The target is Flp pilus assembly protein TadD from Actinoplanes campanulatus, possibly a single domain of it.

Target sequence: MRFERHGDPSDLEEAIATGRRVVADSPVDHPDRATILANLGCALHSHAELDEAVTVHEQAVRATPPDDPDLAGRLTDLGGAFIARFQLTGARGDLRTAVRVLRKATR

Starting binder: MPPRVFLLLYALAEALRAIVGDDDFDPEEQLELLEEMFKRFRRYAKRNGVEDDPYYRKYERQFQEALRRIRRRR

Modelled complex:
Amino acid sequence: MRFERHGDPSDLEEAIATGRRVVADSPVDHPDRATILANLGCALHSHAELDEAVTVHEQAVRATPPDDPDLAGRLTDLGGAFIARFQLTGARGDLRTAVRVLRKATR
Amino acid sequence: MPPRVFLLLYALAEALRAIVGDDDFDPEEQLELLEEMFKRFRRYAKRNGVEDDPYYRKYERQFQEALRRIRRRR
Repeated sequence: MRFERHGDPSDLEEAIATGRRVVADSPVDHPDRATILANLGCALHSHAELDEAVTVHEQAVRATPPDDPDLAGRLTDLGGAFIARFQLTGARGDLRTAVRVLRKATR
Repeated sequence: MPPRVFLLLYALAEALRAIVGDDDFDPEEQLELLEEMFKRFRRYAKRNGVEDDPYYRKYERQFQEALRRIRRRR
């Protein structure tokens, strides 16, 4: 269950296009990069672009310092994307990865 | 319940449901994953003081029942 909902499909597609552009234009050390990536990952997940959602959420986690209070939430979102991809494709490696990621989120 | 705690409990519950619902899972691996994830679910709830929350209790009951069922099949 997601707490944020996008409106009609064209609004979601526009958010994704904008998010991709912002990520592409942002320096790697941009202070808000992890937040930008996390928001894009959630939009991609909502749009069922699960391969890209996983990739982008992985980037968001990497951009999040280990002591950042947002890390648990970013790991949670990443785990959710792996679960969704498992449910779509049956790839059990994704379910096992989701377990590992969610274990980290609980620390 | 703080939203961060709710989101992680929800994600853990989703993982447990996915493991329970997969009929093709190796039964020993399925049980091992379920036991590990349920232990994490309970520990996280305890650490955050939400063991008495009705949302948590609903999922706790569901997963205990699922574990009992799977153990009986083995």

Every structure and binding effect here was predicted by computer, not measured.

## Design 1

We began with E14->S + L33->I. The binder's E14 had grazed target I83 and Q87, while L33 had rested on target V99. Predicted affinity fell, so the starting binder remained the running best. S14 settled against I83 and I33 still met V99, leaving no clear explanation in the contacts.

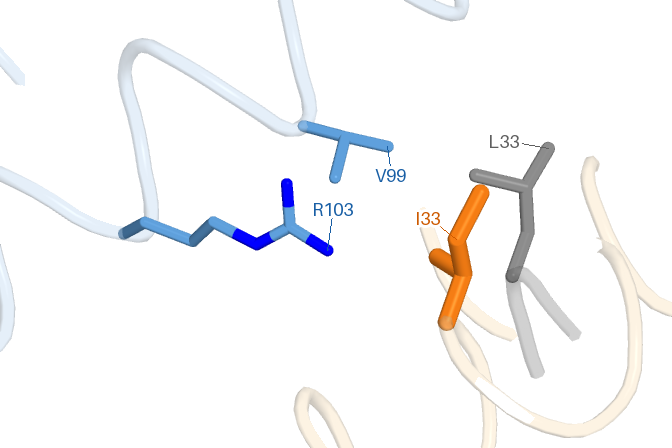
L33->I beside target V99 and R103, with the old side chain gray, the new one orange and target residues blue. These views use one predicted model apiece and draw its polar contacts as dashes; the text follows the consensus of the predictions, so the two can differ.

## Design 2

Next came M37->R + R47->L, both in the binder's second helix. M37 had covered target V99, and R47 had hydrogen-bonded to the backbone of target T106. The pair was predicted to impair binding severely, and no reliable complex emerged. Putting a charge against valine or removing a hydrogen-bond donor could each have been responsible.

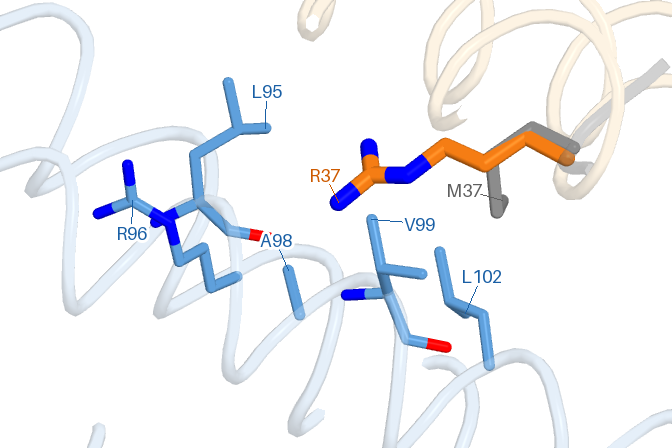
M37->R, laid onto the earlier design's pose, near target L95, V99 and L102.

## Design 3

In A15->M + R40->E, the first-helix alanine had only brushed target I83, L95 and L102, and R40 had pressed against target R103, a like charge. This design came out behind in the prediction. M15 reached L95 and V99, and E40 formed a salt bridge with R103, but binder L8 lost target T76 and binder L12 lost target T106. Perhaps the first helix's looser packing outweighed the gains.

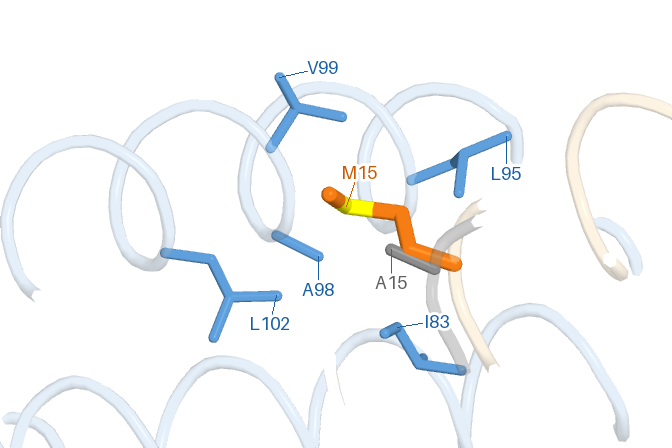
A15->M among target I83, L95, V99 and L102.

## Design 4

Now consider E29->K + M37->Q + Y44->Q + R47->E. Binder E29 had formed a salt bridge with target R96, M37 had lain on target V99, and Y44 and R47 had held target T106. Predicted affinity fell steeply, with no trustworthy binding geometry. As in design 2, position 37 had turned polar and position 47 had lost its positive charge, but no single cause could be separated out.

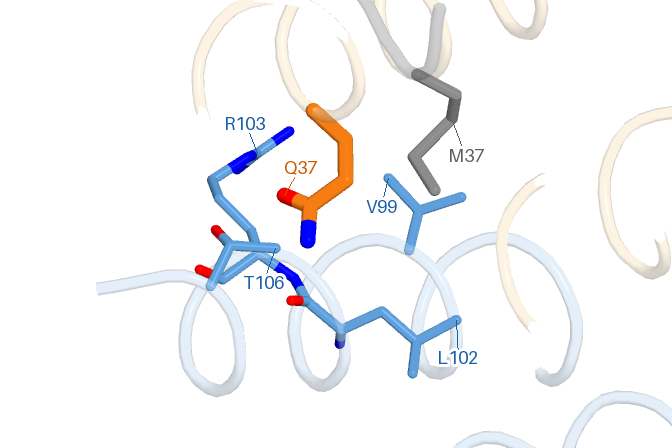
M37->Q, laid onto the earlier design's pose, near target V99, L102 and R103.

## Design 5

A15->L + E36->Q replaced the alanine that skimmed target I83, L95 and L102, along with a glutamate salt-bridged to target R103. Predicted affinity rose sharply, and this became the running best.

L15 nestled against target I83, V99 and L102, while Q36 only grazed V99 and R103. Binder D24 and R40 also gained hydrogen bonds to target R92 and T106, respectively. Leucine probably filled a hydrophobic space that alanine had left open. Its branched shape may have fitted better than methionine's, though neither was tested alone.

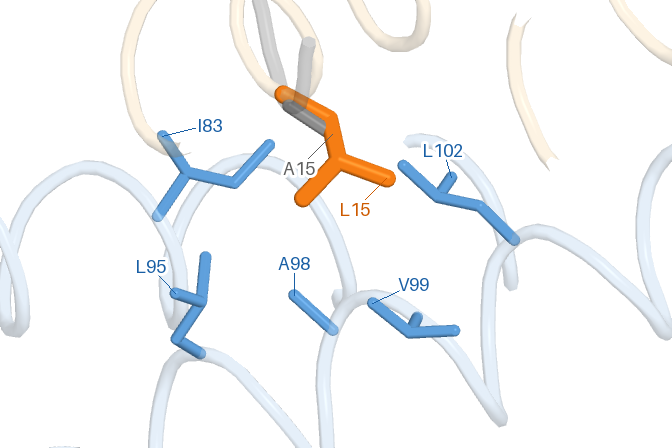
A15->L among target I83, L95, V99 and L102.

## Design 6

On that background came D24->V + R40->I. In the binder's loop, D24 had made a backbone hydrogen bond with target R92. R40 had bonded to target T106 while crowding R103. The replacements were predicted to improve binding, and both entered the running best.

V24 leaned on R92, and I40 on R103 and T106. Binder L15 added target L95 and A98, although binder D22 lost its salt bridge to R92. Isoleucine plausibly removed repulsion while covering the carbon-rich stem of R103, but valine may have contributed too.

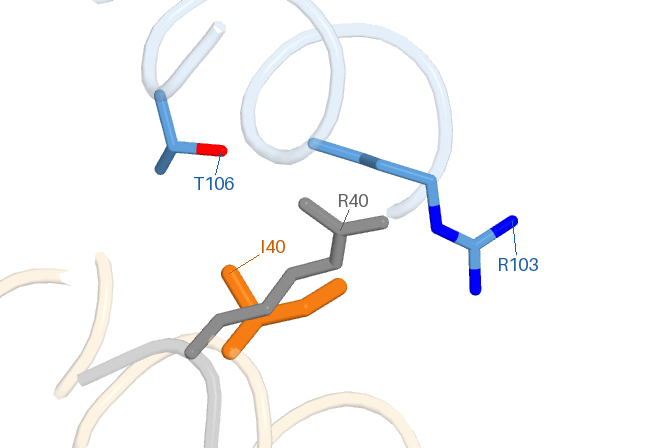
R40->I beside target R103 and T106.

## Design 7

With L8->S + F25->L, two hydrophobic side chains shrank. Binder L8 had spanned target T76, A105 and T106, and F25 had covered target R92 and L95. The design came out far behind in the prediction. S8 hydrogen-bonded to T76, L25 scarcely reached L95, and binder L15 lost L95. One hydrogen bond apparently could not repay the lost nonpolar contact.

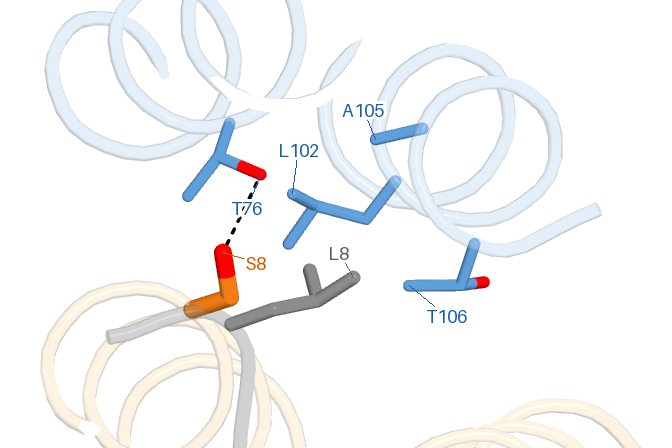
L8->S near target T76, L102, A105 and T106.

## Design 8

Then we had A18->L + R47->K. Binder A18 had sat against target F86, and R47 had bonded to the target's T106 backbone. Predicted affinity held about level, and neither replacement was kept. L18 extended to target Q87 and L95, and K47 bonded to the backbones of T106 and R107. However, binder I19 and L33 lost target L95 and V99, so gains and losses may have cancelled.

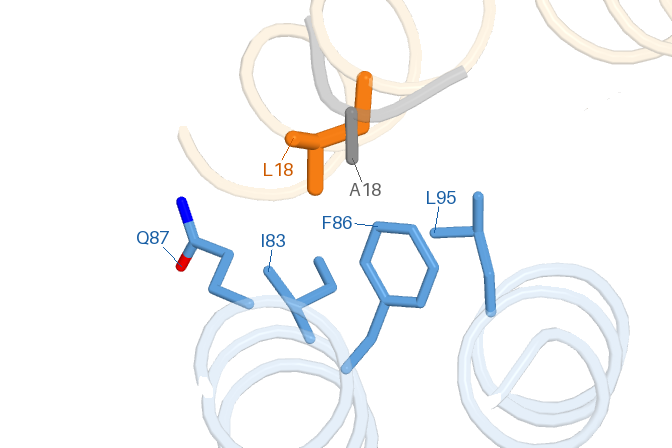
A18->L beside target F86, Q87 and L95.

## Design 9

L7->K + L8->V + A11->T + R47->K mainly concerned the first helix. Binder L7 had brushed target T76, L8 had covered T76, A105 and T106, A11 had met L102, and R47 had bonded to the T106 backbone. This combination came out ahead in the prediction and became the running best.

K7 formed a salt bridge with target D77. V8 retained T76, T11 touched both T76 and L102, and K47 bonded to the target's R107 backbone. Since R47->K had also appeared in the neutral design 8, the first-helix replacements seemed the likelier source. Unlike serine, valine kept position 8 hydrophobic.

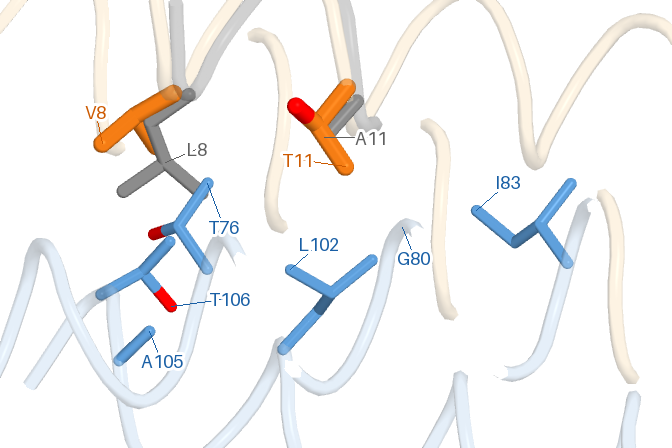
A11->T + L8->V near target T76, L102, A105 and T106.

## Design 10

D23->K + F25->L lay in the binder's loop, where D23 had no lasting target contact and F25 rested on target R92 and L95. Binding was predicted to stay much the same, so the running best stood. K23 remained free, and L25 kept only L95. This tolerance suggested that L8->S had been the main problem in design 7, though the background differed.

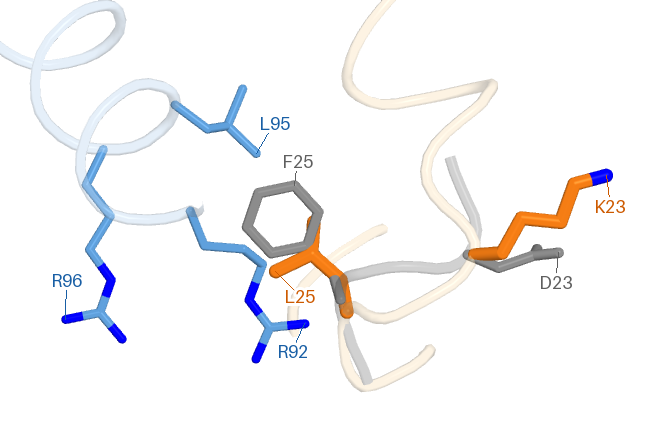
F25->L + D23->K near target R92, L95 and R96.

## Design 11

V24->Y + F25->E also involved the loop. V24 had touched target F86 and R92, with a backbone hydrogen bond to the latter, and F25 had covered R92 and L95. The prediction was essentially a tie, and we carried neither forward. Y24 made only glancing contacts and E25 none that lasted. Binder D22 and D23 took over, with a salt bridge and a backbone hydrogen bond to R92, which may have compensated.

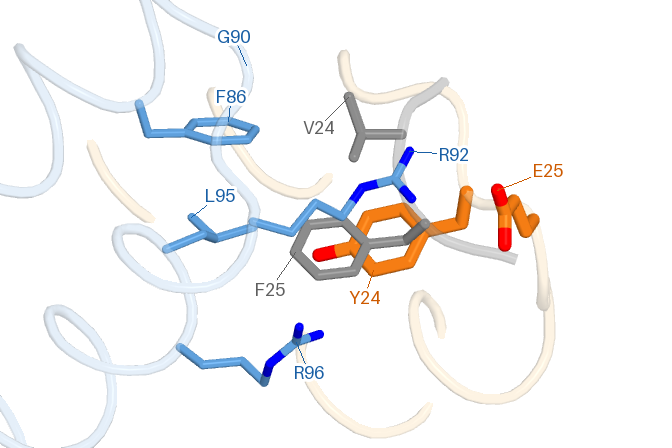
V24->Y + F25->E near target F86, R92 and L95.

## Design 12

For A18->L + I19->M, the starting point was binder A18 against target F86 and I19 just reaching target L95. Predicted affinity hardly moved, leaving the running best in place. L18 again added Q87 and L95, and M19 found target V99, but binder V24 and F25 stopped packing against target R92. Extra bulk seemed to trade one contact for another.

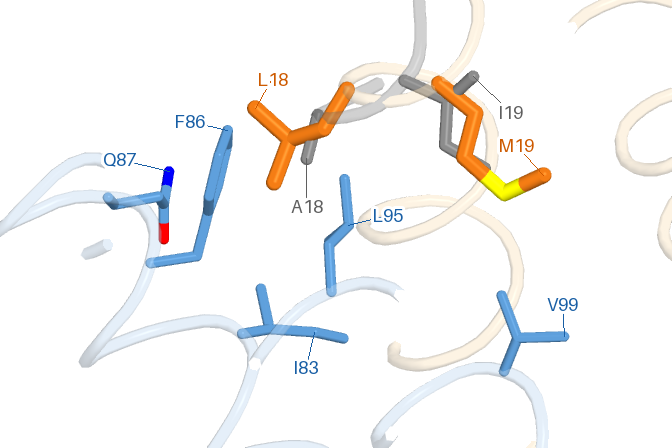
A18->L + I19->M near target F86, Q87, L95 and V99.

## Design 13

T11->N + L12->A + E29->R + L33->R spanned both contacting helices. Binder T11 had touched target T76 and L102, L12 had met L102, E29 had paired with R96, and L33 had covered V99. A large fall in predicted affinity followed.

N11 kept L102 and bonded to the T76 backbone, but A12 and R29 had no stable target partner. R33 moved onto target L95, close to the positive R96. Lost hydrophobic cover and charge repulsion were both plausible causes.

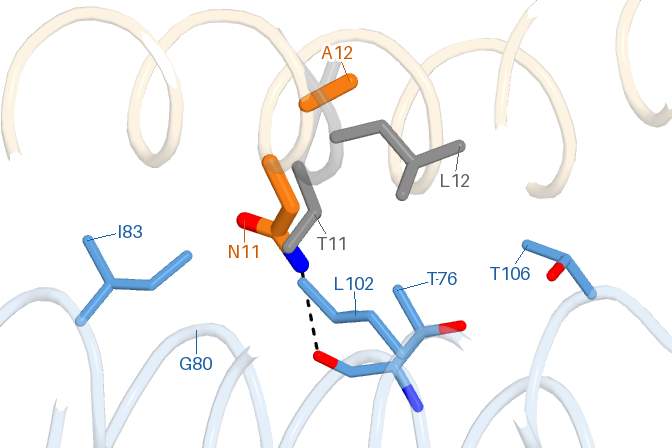
T11->N + L12->A near target T76, L102 and T106.

## Design 14

In the second helix, M37->I + I40->V replaced the binder's contact with target V99 and its cover over R103 and T106. The design finished level in the prediction and was not adopted. Both new residues kept those partners, suggesting that hydrophobic character mattered more here than exact shape.

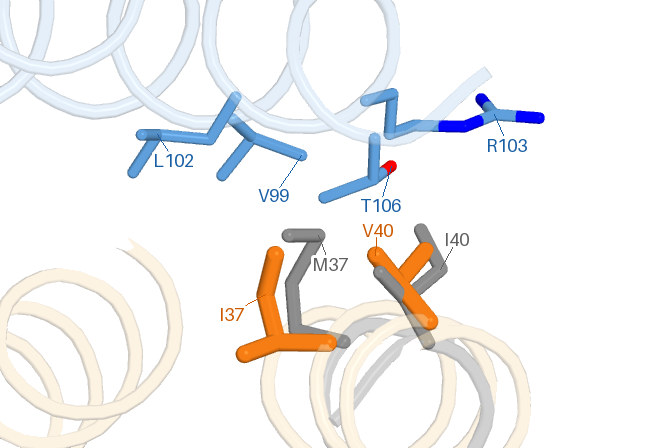
I40->V + M37->I near target V99, R103 and T106.

## Design 15

Next was L12->T + A18->P + F25->Q + Q36->M. These binder residues had contacted, respectively, target L102, F86, the R92 and L95 pair, and R103 through a hydrogen bond. Together the replacements were predicted to impair binding greatly.

T12 barely reached L102 and Q25 disengaged, although P18 met F86 and Q87, and M36 met V99 and R103. Proline may have strained the first helix, and shrinking L12 echoed design 13. Position 25 was a weaker suspect, having tolerated glutamate.

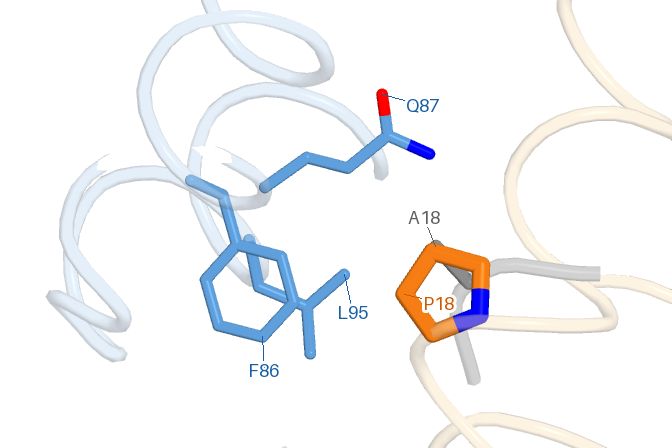
A18->P beside target F86, Q87 and L95.

## Design 16

Turn now to K7->A + D22->A + F41->L + R69->E. Binder K7 had paired with target D77 and D22 had touched target F86, while F41 and R69 had no persistent target contact. Predicted affinity was roughly unchanged, as was the running best. A7 only grazed target T76, A22 kept F86, and L41 and E69 stayed off the interface. The D77 salt bridge thus looked dispensable, unless new contacts from binder A18 and I19 to target L95 masked its loss.

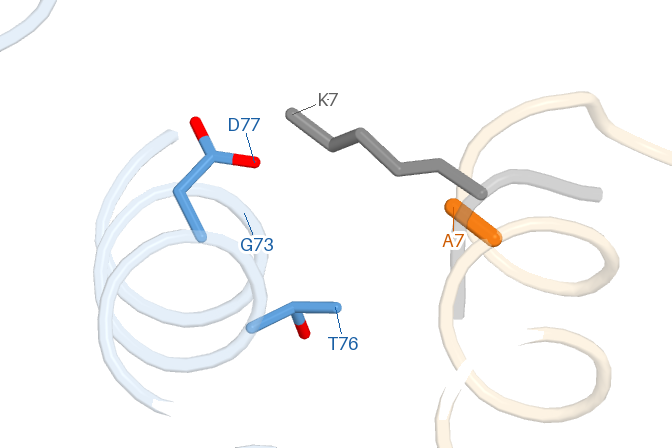
K7->A near target G73, T76 and D77.

## Design 17

In E14->R + E29->Q, binder E14 had skimmed target I83, and E29 had formed a salt bridge with target R96. The pair neither improved nor impaired predicted binding appreciably, and was set aside. R14 lay on I83 and bonded to the target's G80 backbone, while Q29 let go of R96. Either these offset each other or neither mattered much.

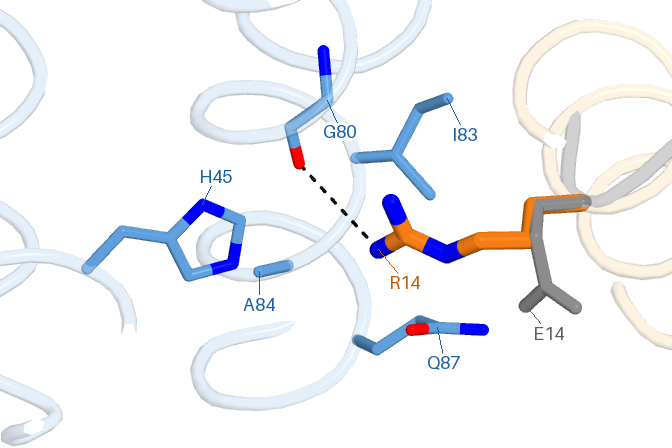
E14->R near target G80, I83 and Q87.

## What this target wants

The best binder overall was design 9, far ahead of the start in predicted affinity. It carried L7->K + L8->V + A11->T + A15->L + D24->V + E36->Q + R40->I + R47->K.

Final sequence: MPPRVFKVLYTLAELLRAIVGDDVFDPEEQLELLEQMFKIFRRYAKKNGVEDDPYYRKYERQFQEALRRIRRRR

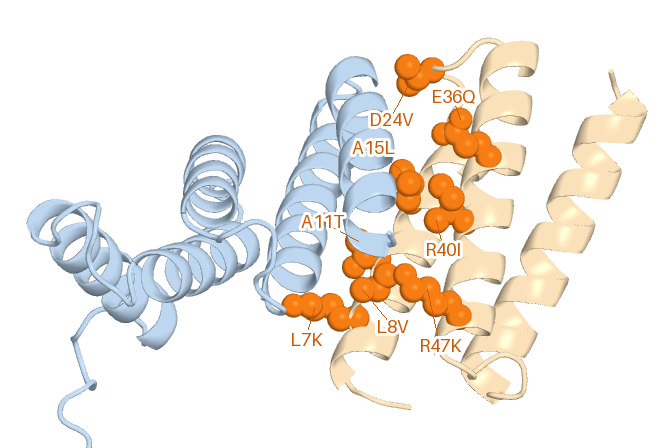
The final complex, with the target pale blue, the binder pale orange and side chains that differ from the start as orange spheres.

Although replacements always came in groups, the predictions favored a hydrophobic center, with binder L15 against target I83, L95, V99 and L102. Around it, they favored valine or leucine at binder position 8, T11 and L12 on target L102, L33 and a nonpolar residue 37 on V99, isoleucine or valine at 40 over R103 and T106, and Y44 on T106.

At the edges, they favored lysine or arginine at binder position 47, donating a hydrogen bond to the target's terminal backbone. The binder's loop accepted varied side chains, and the salt bridges to target D77 and R96 appeared optional.

The binder features to avoid were those seen in the steepest predicted falls: serine at 8, a smaller residue at 12, proline at 18, positive charges at 29 and 33 near target R96, polar residues at 37, and loss of the positive charge at 47.